# Designing a minibinder against a TadE family protein

Our target is a TadE family protein from Alphaproteobacteria. The site spans a largely hydrophobic helical surface and a neighbouring set of strands and loops, with charged residues scattered among them.

Here is the target sequence: MSGPKTRQRFAALIKNGDGAAAVEFALVSIPLFWMLMGTLEFGAMSLVQTSLDSAVAEVGRDIRTGTAQTTGLTKTDLEAAICDNLNDILSLECAGNLFLDVDRYDSFANVNSGTPVANGAMDAGQIGYTPGGANEVILVRAYYQWEVFTPLFGAVFANMQDGKRLVVSSMMFRNEPF

And here is our starting binder, a pair of helices totalling 78 residues: SDDESEEIRKEEIRYRIEQLKKDIEVQEGFVEFLKSIYEELGPYLSDESKALIIFAIKATEDFIKLMKEFLKKLEEQL

In silico complex, binder last:
Amino acid sequence: MSGPKTRQRFAALIKNGDGAAAVEFALVSIPLFWMLMGTLEFGAMSLVQTSLDSAVAEVGRDIRTGTAQTTGLTKTDLEAAICDNLNDILSLECAGNLFLDVDRYDSFANVNSGTPVANGAMDAGQIGYTPGGANEVILVRAYYQWEVFTPLFGAVFANMQDGKRLVVSSMMFRNEPF
Amino acid sequence: SDDESEEIRKEEIRYRIEQLKKDIEVQEGFVEFLKSIYEELGPYLSDESKALIIFAIKATEDFIKLMKEFLKKLEEQL
């Protein structure tokens, strides 16, 4: 355990020239940089969540009104629309990170609310595209894999393999009588 | 169908709550780390460096307060 004389000598070294100034700068700037990165990352993830919510609402409207069905929109078309919505504000990589899952039900019996994740990765076998017909119950879910960039502590809370965090948005509705 | 739609909405909100709680815990750990540095090294640092550490602590505490307000709003949606 360091005594008072050891701390006095350490303080003198800190004040004694260019080396001491560099040590003091590192002690202050590294924590400040982590604070800044963590704050920015939370803000960016919040923007992604909001954009994904907006995009799911738009896709849901296209399905609910029958517009997607009557114009022949594919899963790929709707994924591209979601990606465009995400990239209006941000520059995100959608390939391999964005997933759209659309399920149809006659009623709410057998609704599958589980996340399509296997072994810490998205499982394409659990993801489908069935926008349904008039009066059917539809569950629309979109997933975006956010790469956590804040060193050390940001990555601790990733919930996917490869240090990614899953952002989820969903919407459930009955299709109109189109 | 309204009960099942409501349950799916609540499950998504619970997921967001869980993630936000983890984010708050990370920030709270960071505040405690900054306080530890200030307590152990503060007497040996310049007044300017001490002020910057105190600013970082206060700024992070204010950010945690905002995150907790958002958490409260999410919990009210359950």

Every structure and outcome we discuss is computed, and none is measured. Each trial is compared with the current lead, initially the starting design. Edited residues always belong to the binder, and the residues they touch belong to the target.

Trial 1. We begin with alanine in place of Ser5, asparagine in place of Gln19 and phenylalanine in place of Leu45. Ser5 grazes the target's Phe108 and Met172, Gln19 rests on Arg165, and Leu45, in the connecting loop, meets Glu24. These edits render the binder more potent in the prediction, and it becomes the current lead. Ala5 settles against Phe108, Asn19 keeps Arg165, and Phe45 also reaches Leu27, taking over from the binder's Leu41. Better nonpolar packing may explain the gain, though we cannot credit one edit.

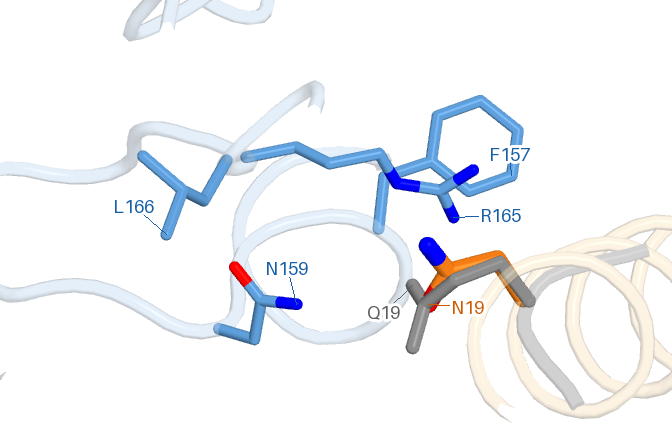
Asparagine in place of Gln19 near the target's Asn159 and Arg165, with the old side chain gray, the new one orange and target residues blue. Dashes in these pictures mark polar contacts in a single prediction; the text counts only contacts that most of the models share.

Trial 2. We try tryptophan in place of Asp2, which has no steady partner, and valine in place of Ile8, which lies against Val111 and Met172. The variant shows essentially no change in predicted affinity, so the lead stands. Trp2 finds Phe173, while Val8 only brushes the target. A gain and a loss may be cancelling.

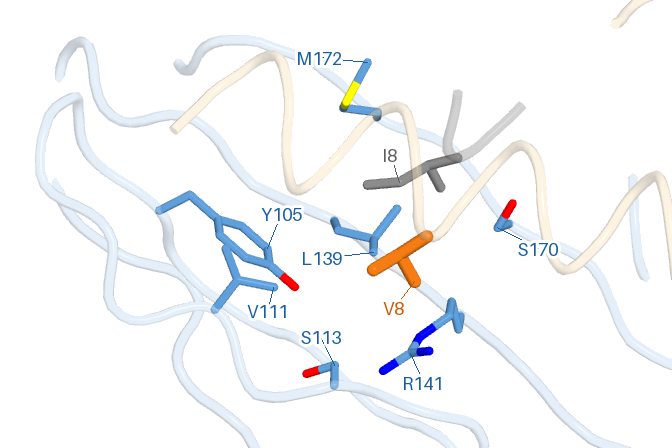
Valine in place of Ile8, with the target's Val111, Leu139 and Met172.

Trial 3. Now we put methionine in place of both Ile8, on Val111 and Met172, and Phe45, on Glu24 and Leu27. Here is the computed call: binding is down. Met8 adds Ser113 and Leu139, but Met45 loses Glu24. Perhaps a flexible chain replaces the ring poorly.

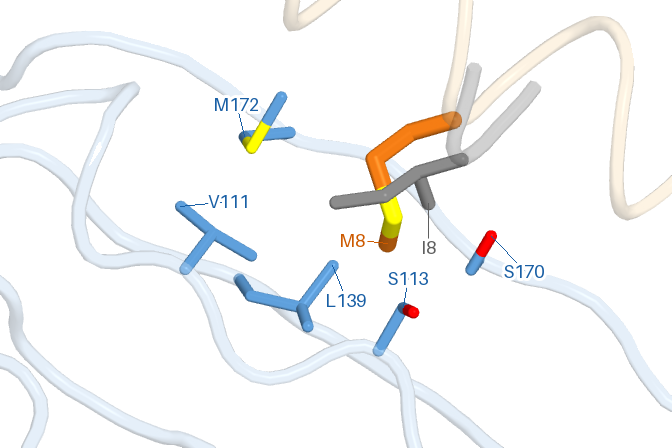
Methionine in place of Ile8, with the target's Val111, Ser113, Leu139 and Met172.

Trial 4. Next come isoleucine in place of Glu4, lysine in place of Arg16 and valine in place of Ala56. Glu4 touches Ala109, Arg16 meets Gln49 and forms a salt bridge with Asp53, and Ala56 touches Leu32. Grafting these onto the current lead leaves its modelled grip about the same, and we keep none. Ile4 nestles against Phe108, Val111 and Met172, Lys16 loses the bridge, and Val56 gains no partner. The new packing may offset the lost charge pair.

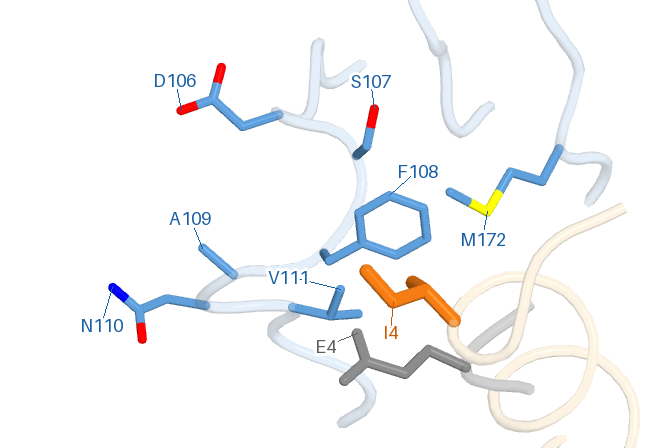
Isoleucine in place of Glu4, with the target's Phe108, Ala109, Val111 and Met172.

Trial 5. We take glycine in place of Glu11, which skims Ser113, and aspartate in place of Ser49, which hydrogen-bonds to Glu24. The pair renders the binder far less potent, as predicted by computation. Asp49 trades that bond for a negative charge beside Glu24, a likely repulsion. Gly11 has no steady contact and may weaken its helix.

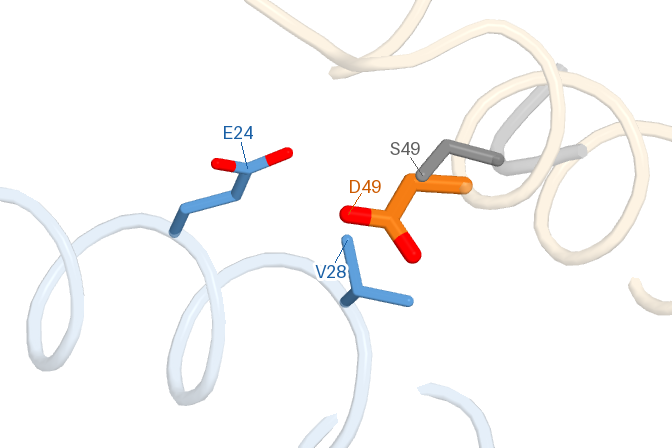
Aspartate in place of Ser49, with the target's Glu24 and Val28.

Trial 6. Consider arginine in place of Glu12 and valine in place of Phe63. Glu12 hydrogen-bonds to Ser170 near the like-charged Asp53, and Phe63 covers Thr39 and Phe42. This variant shows a large loss in predicted affinity. No trustworthy pose emerges, so we can only guess that arginine sits badly near the target's Arg141, or that valine leaves a gap.

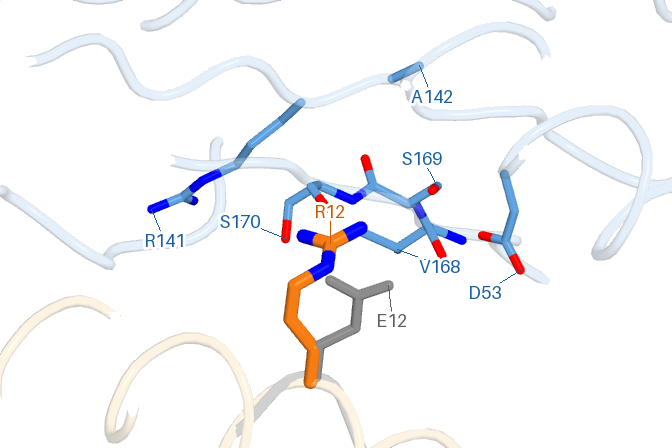
Arginine in place of Glu12, laid onto the lead's pose near the target's Asp53, Arg141 and Ser170.

Trial 7. We combine aspartate in place of Ser1, alanine in place of Lys22 and tyrosine in place of Met67. Ser1 and Lys22 lightly touch Phe108 and Val156, respectively, while Met67 leans on Phe42. The predicted call: binding is sharply down. The binder cannot be placed reliably, so contacts offer no explanation.

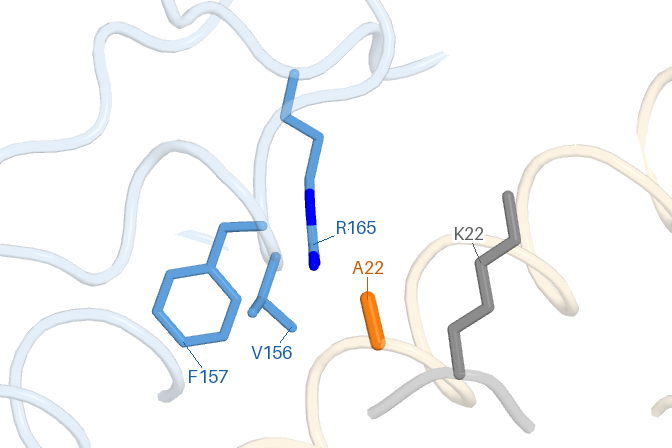
Alanine in place of Lys22, with the target's Val156, Phe157 and Arg165.

Trial 8. We try aspartate in place of Asn19, which rests on Arg165, and leucine in place of Lys22, at the edge of Val156. Grafting them on greatly loosens the expected grip. Again the pose is uncertain. An acid near arginine sounds attractive, but it might repel the binder's own Asp23, which already pairs with Arg165.

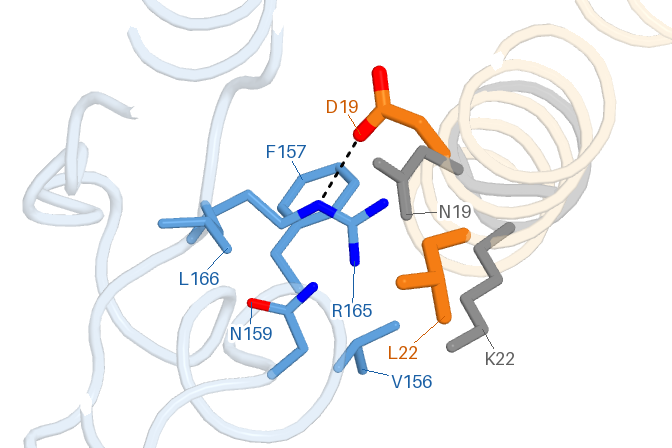
Aspartate in place of Asn19 and leucine in place of Lys22, with the target's Val156, Asn159 and Arg165.

Trial 9. Here we have serine in place of Val26, valine in place of Gln27 and valine in place of Leu52. Val26 contacts Phe153, Val156 and Phe157, Gln27 grazes Phe153, and Leu52 sits on Val28. The edits render the modelled binder neither more nor less potent, and the lead stays. Ser26 keeps only Val156, and Val27 skims Met35. Possibly in compensation, Val52 adds Phe25, and the binder's Thr60 and Phe63 reach Met35.

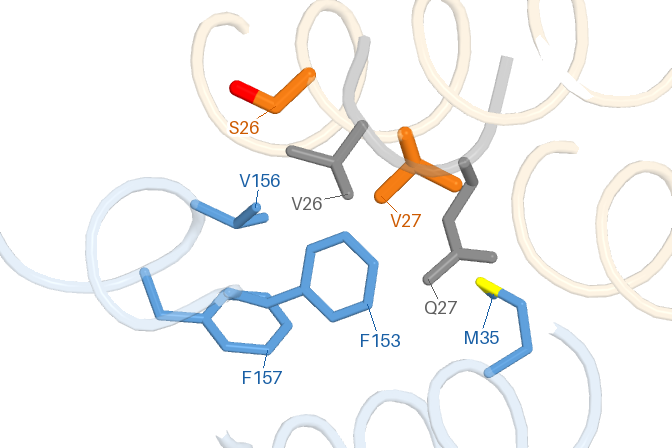
Serine in place of Val26 and valine in place of Gln27, with the target's Met35, Phe153, Val156 and Phe157.

Trial 10. We put phenylalanine in place of Ile8, isoleucine in place of Glu11 and histidine in place of Ser49. The old residues lie against Val111 and Met172, brush Ser113, and bond to Glu24, respectively. The variant shows a large loss in computed affinity. Phe8 swaps Val111 for Ser113 and Leu139, Ile11 finds no steady partner, and His49 still bonds to Glu24. These contacts do not explain the drop.

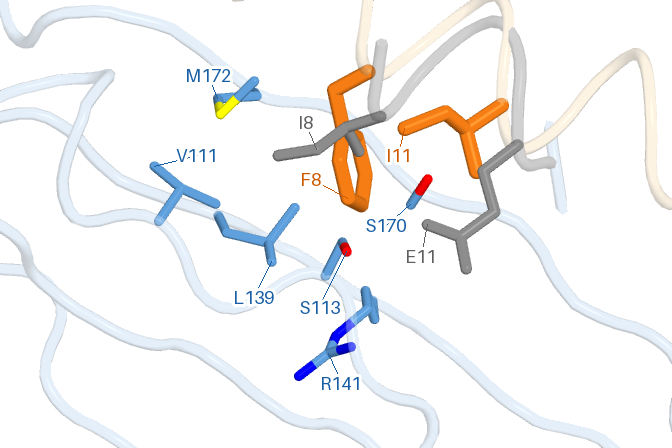
Phenylalanine in place of Ile8 and isoleucine in place of Glu11, with the target's Val111, Ser113, Leu139 and Met172.

Trial 11. Now tyrosine goes in place of both Glu11, beside Ser113, and Asn19, on Arg165. The modelled call: binding is far down. Without a dependable pose, crowding at position 19 is only a guess. Every variant replacing Glu11 has also fared badly, despite its slight contact.

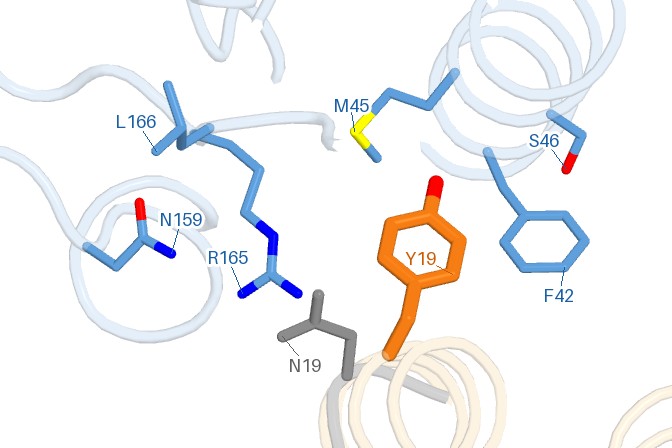
Tyrosine in place of Asn19, with the target's Phe42, Asn159 and Arg165.

Trial 12. We try glutamate in place of Ile8, glutamine in place of Asn19 and alanine in place of Phe30. Ile8 meets Val111 and Met172, Asn19 meets Arg165, and Phe30 spans Pro31, Trp34 and Met35. Grafting these on badly loosens the predicted grip. Gln19 keeps Arg165, but Ala30 retains only Met35, and Glu8 brings charge against Leu139 and Met172. Both hydrophobic patches probably suffer.

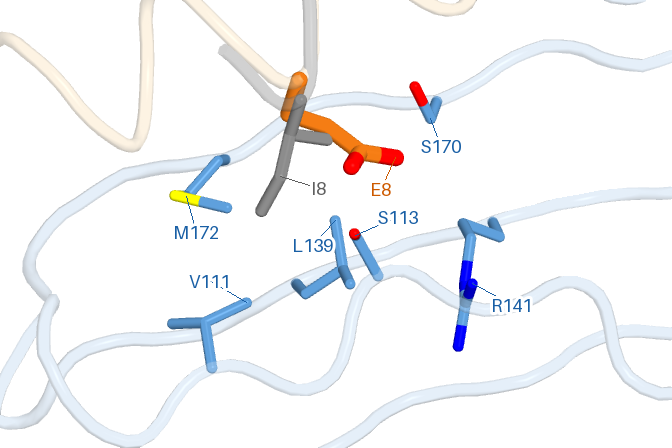
Glutamate in place of Ile8, with the target's Val111, Leu139 and Met172.

Trial 13. Next are phenylalanine in place of Tyr15 and methionine in place of Ala56. Tyr15 lies on Val168 and hydrogen-bonds to Asn159 and the Leu166 backbone, while Ala56 touches Leu32. The pair renders the binder more potent in the model, and we carry both forward. Phe15 gives up those bonds but lies against Leu166 and Val168. Met56 spans Pro31, Leu32 and Met35, plausibly filling space that alanine and valine leave open.

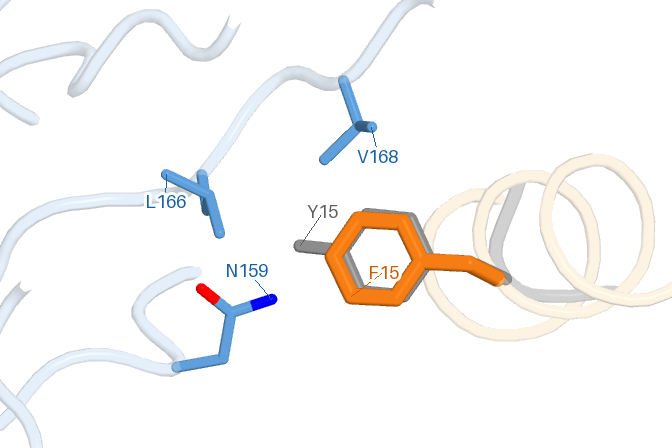
Phenylalanine in place of Tyr15, with the target's Asn159, Leu166 and Val168.

Trial 14. We take tryptophan in place of Asp2, still without a partner, and methionine in place of Glu12, which bonds to Ser170 near Asp53. This variant gains predicted affinity and becomes the current lead. Trp2 covers Val137, Met172 and Phe173, and Met12 lies across Arg141, Tyr143, Val168 and Ser170. Broader packing and relief of charge repulsion may outweigh the lost hydrogen bonds and the loss of the binder's Arg16 salt bridge. Trp2 brought no net gain alongside Val8, so its share is unclear.

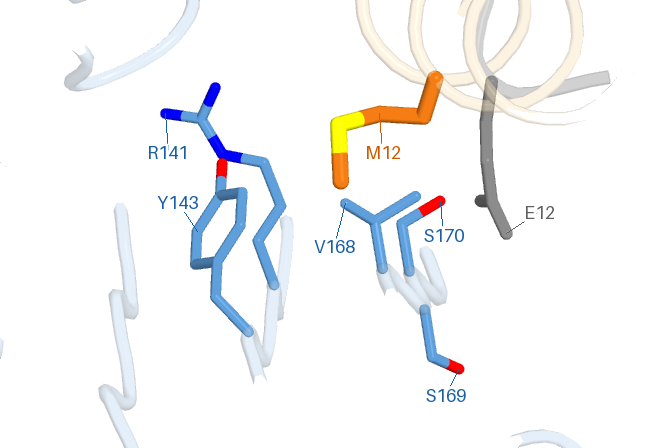
Methionine in place of Glu12, with the target's Arg141, Tyr143, Val168 and Ser170.

Trial 15. We put valine in place of Ile8, now against Tyr105, Asn112, Leu139 and Arg141, and glycine in place of Leu41, which grazes Leu27. The computed call: binding is down, so the lead stands. Val8 loses Tyr105 and Asn112, and Gly41 has no steady contact, although the Arg16 bridge returns. Thinner packing or a looser helix could be responsible.

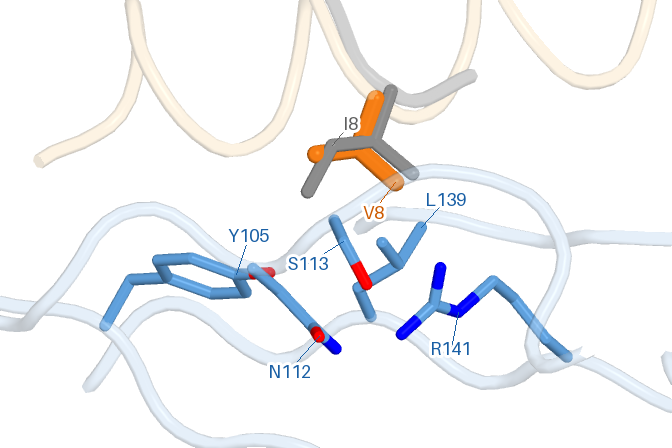
Valine in place of Ile8, with the target's Tyr105, Asn112, Leu139 and Arg141.

Trial 16. We combine glycine in place of Asn19, tryptophan in place of Phe30 and valine in place of Leu52. Asn19 now bonds to Asn159 beside Arg165, Phe30 spans Pro31, Trp34 and Met35, and Leu52 sits on Val28. Grafting these on greatly loosens the modelled grip. Gly19 loses its bond and Trp30 loses Met35. Val52 keeps Val28 and was tolerated earlier, so the other two are likelier causes.

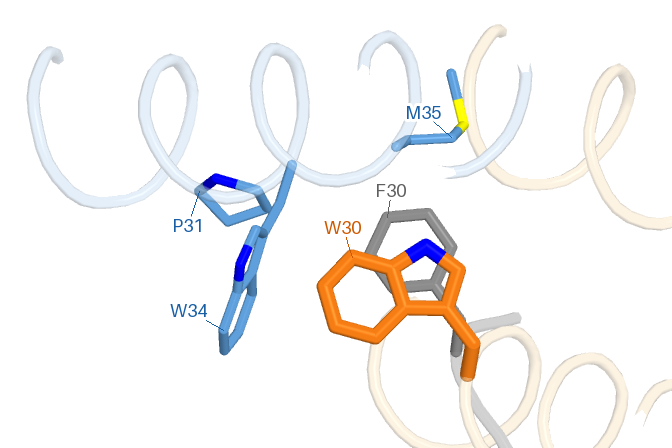
Tryptophan in place of Phe30, with the target's Pro31, Trp34 and Met35.

Trial 17. We try glutamine in place of Asn19, which meets Asn159 and Arg165, and alanine in place of Met56, which spans Pro31, Leu32 and Met35. These edits render the binder far less potent in the prediction. Gln19 bonds to the Leu166 backbone instead of Asn159, Ala56 keeps only Leu32, and the binder's distant Trp2 loses its contacts. The whole binder may have shifted.

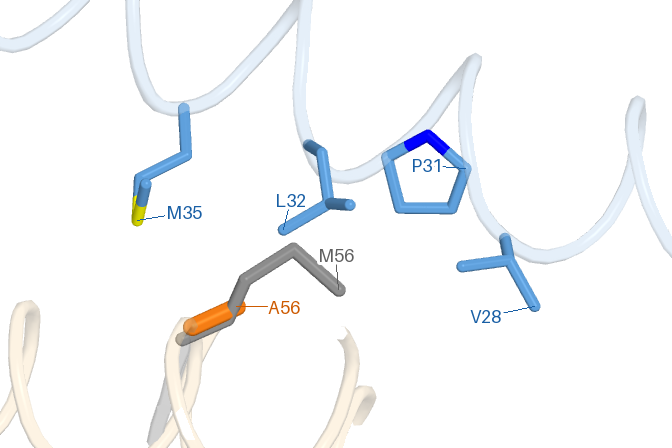
Alanine in place of Met56, with the target's Pro31, Leu32 and Met35.

Our best design comes from trial 14 and carries Trp2, Ala5, Met12, Phe15, Asn19, Phe45 and Met56. It is predicted to bind far better than the start, with a confidently modelled interface.

Here is its sequence: SWDEAEEIRKEMIRFRIENLKKDIEVQEGFVEFLKSIYEELGPYFSDESKALIIFMIKATEDFIKLMKEFLKKLEEQL

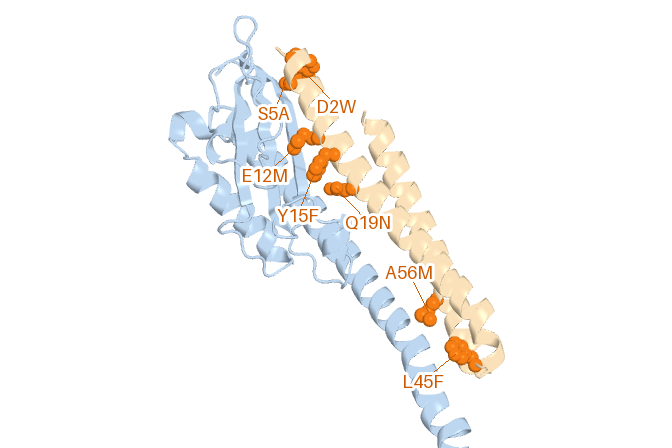
The whole final complex, with the target pale blue, the binder pale orange and side chains that differ from the start as orange spheres.

So what does this target want? Remembering that edits always came in groups, the predictions favor well-fitted hydrophobic side chains. Along the target's strands, that means binder Trp2, Ile8, Met12 and Phe15, with a small alanine at 5. Against its helical surface, it means Phe30, Phe45 and the long Met56, supported by Phe63 and Met67 on the target's Phe42. They also favor a few polar anchors: binder Asn19 on Asn159, Asp23 on Arg165, and Ser46 and Ser49 on Glu24.

The predictions argue against acids facing the target's Glu24 or the patch around its Leu139, against charge at binder position 12, and against glycine in the helices. They discourage resizing Phe30, shortening Met56 or replacing Asn19. And they suggest leaving the binder's Glu11 and Lys22 alone, since every variant that changes either fares far worse, however little they touch the target.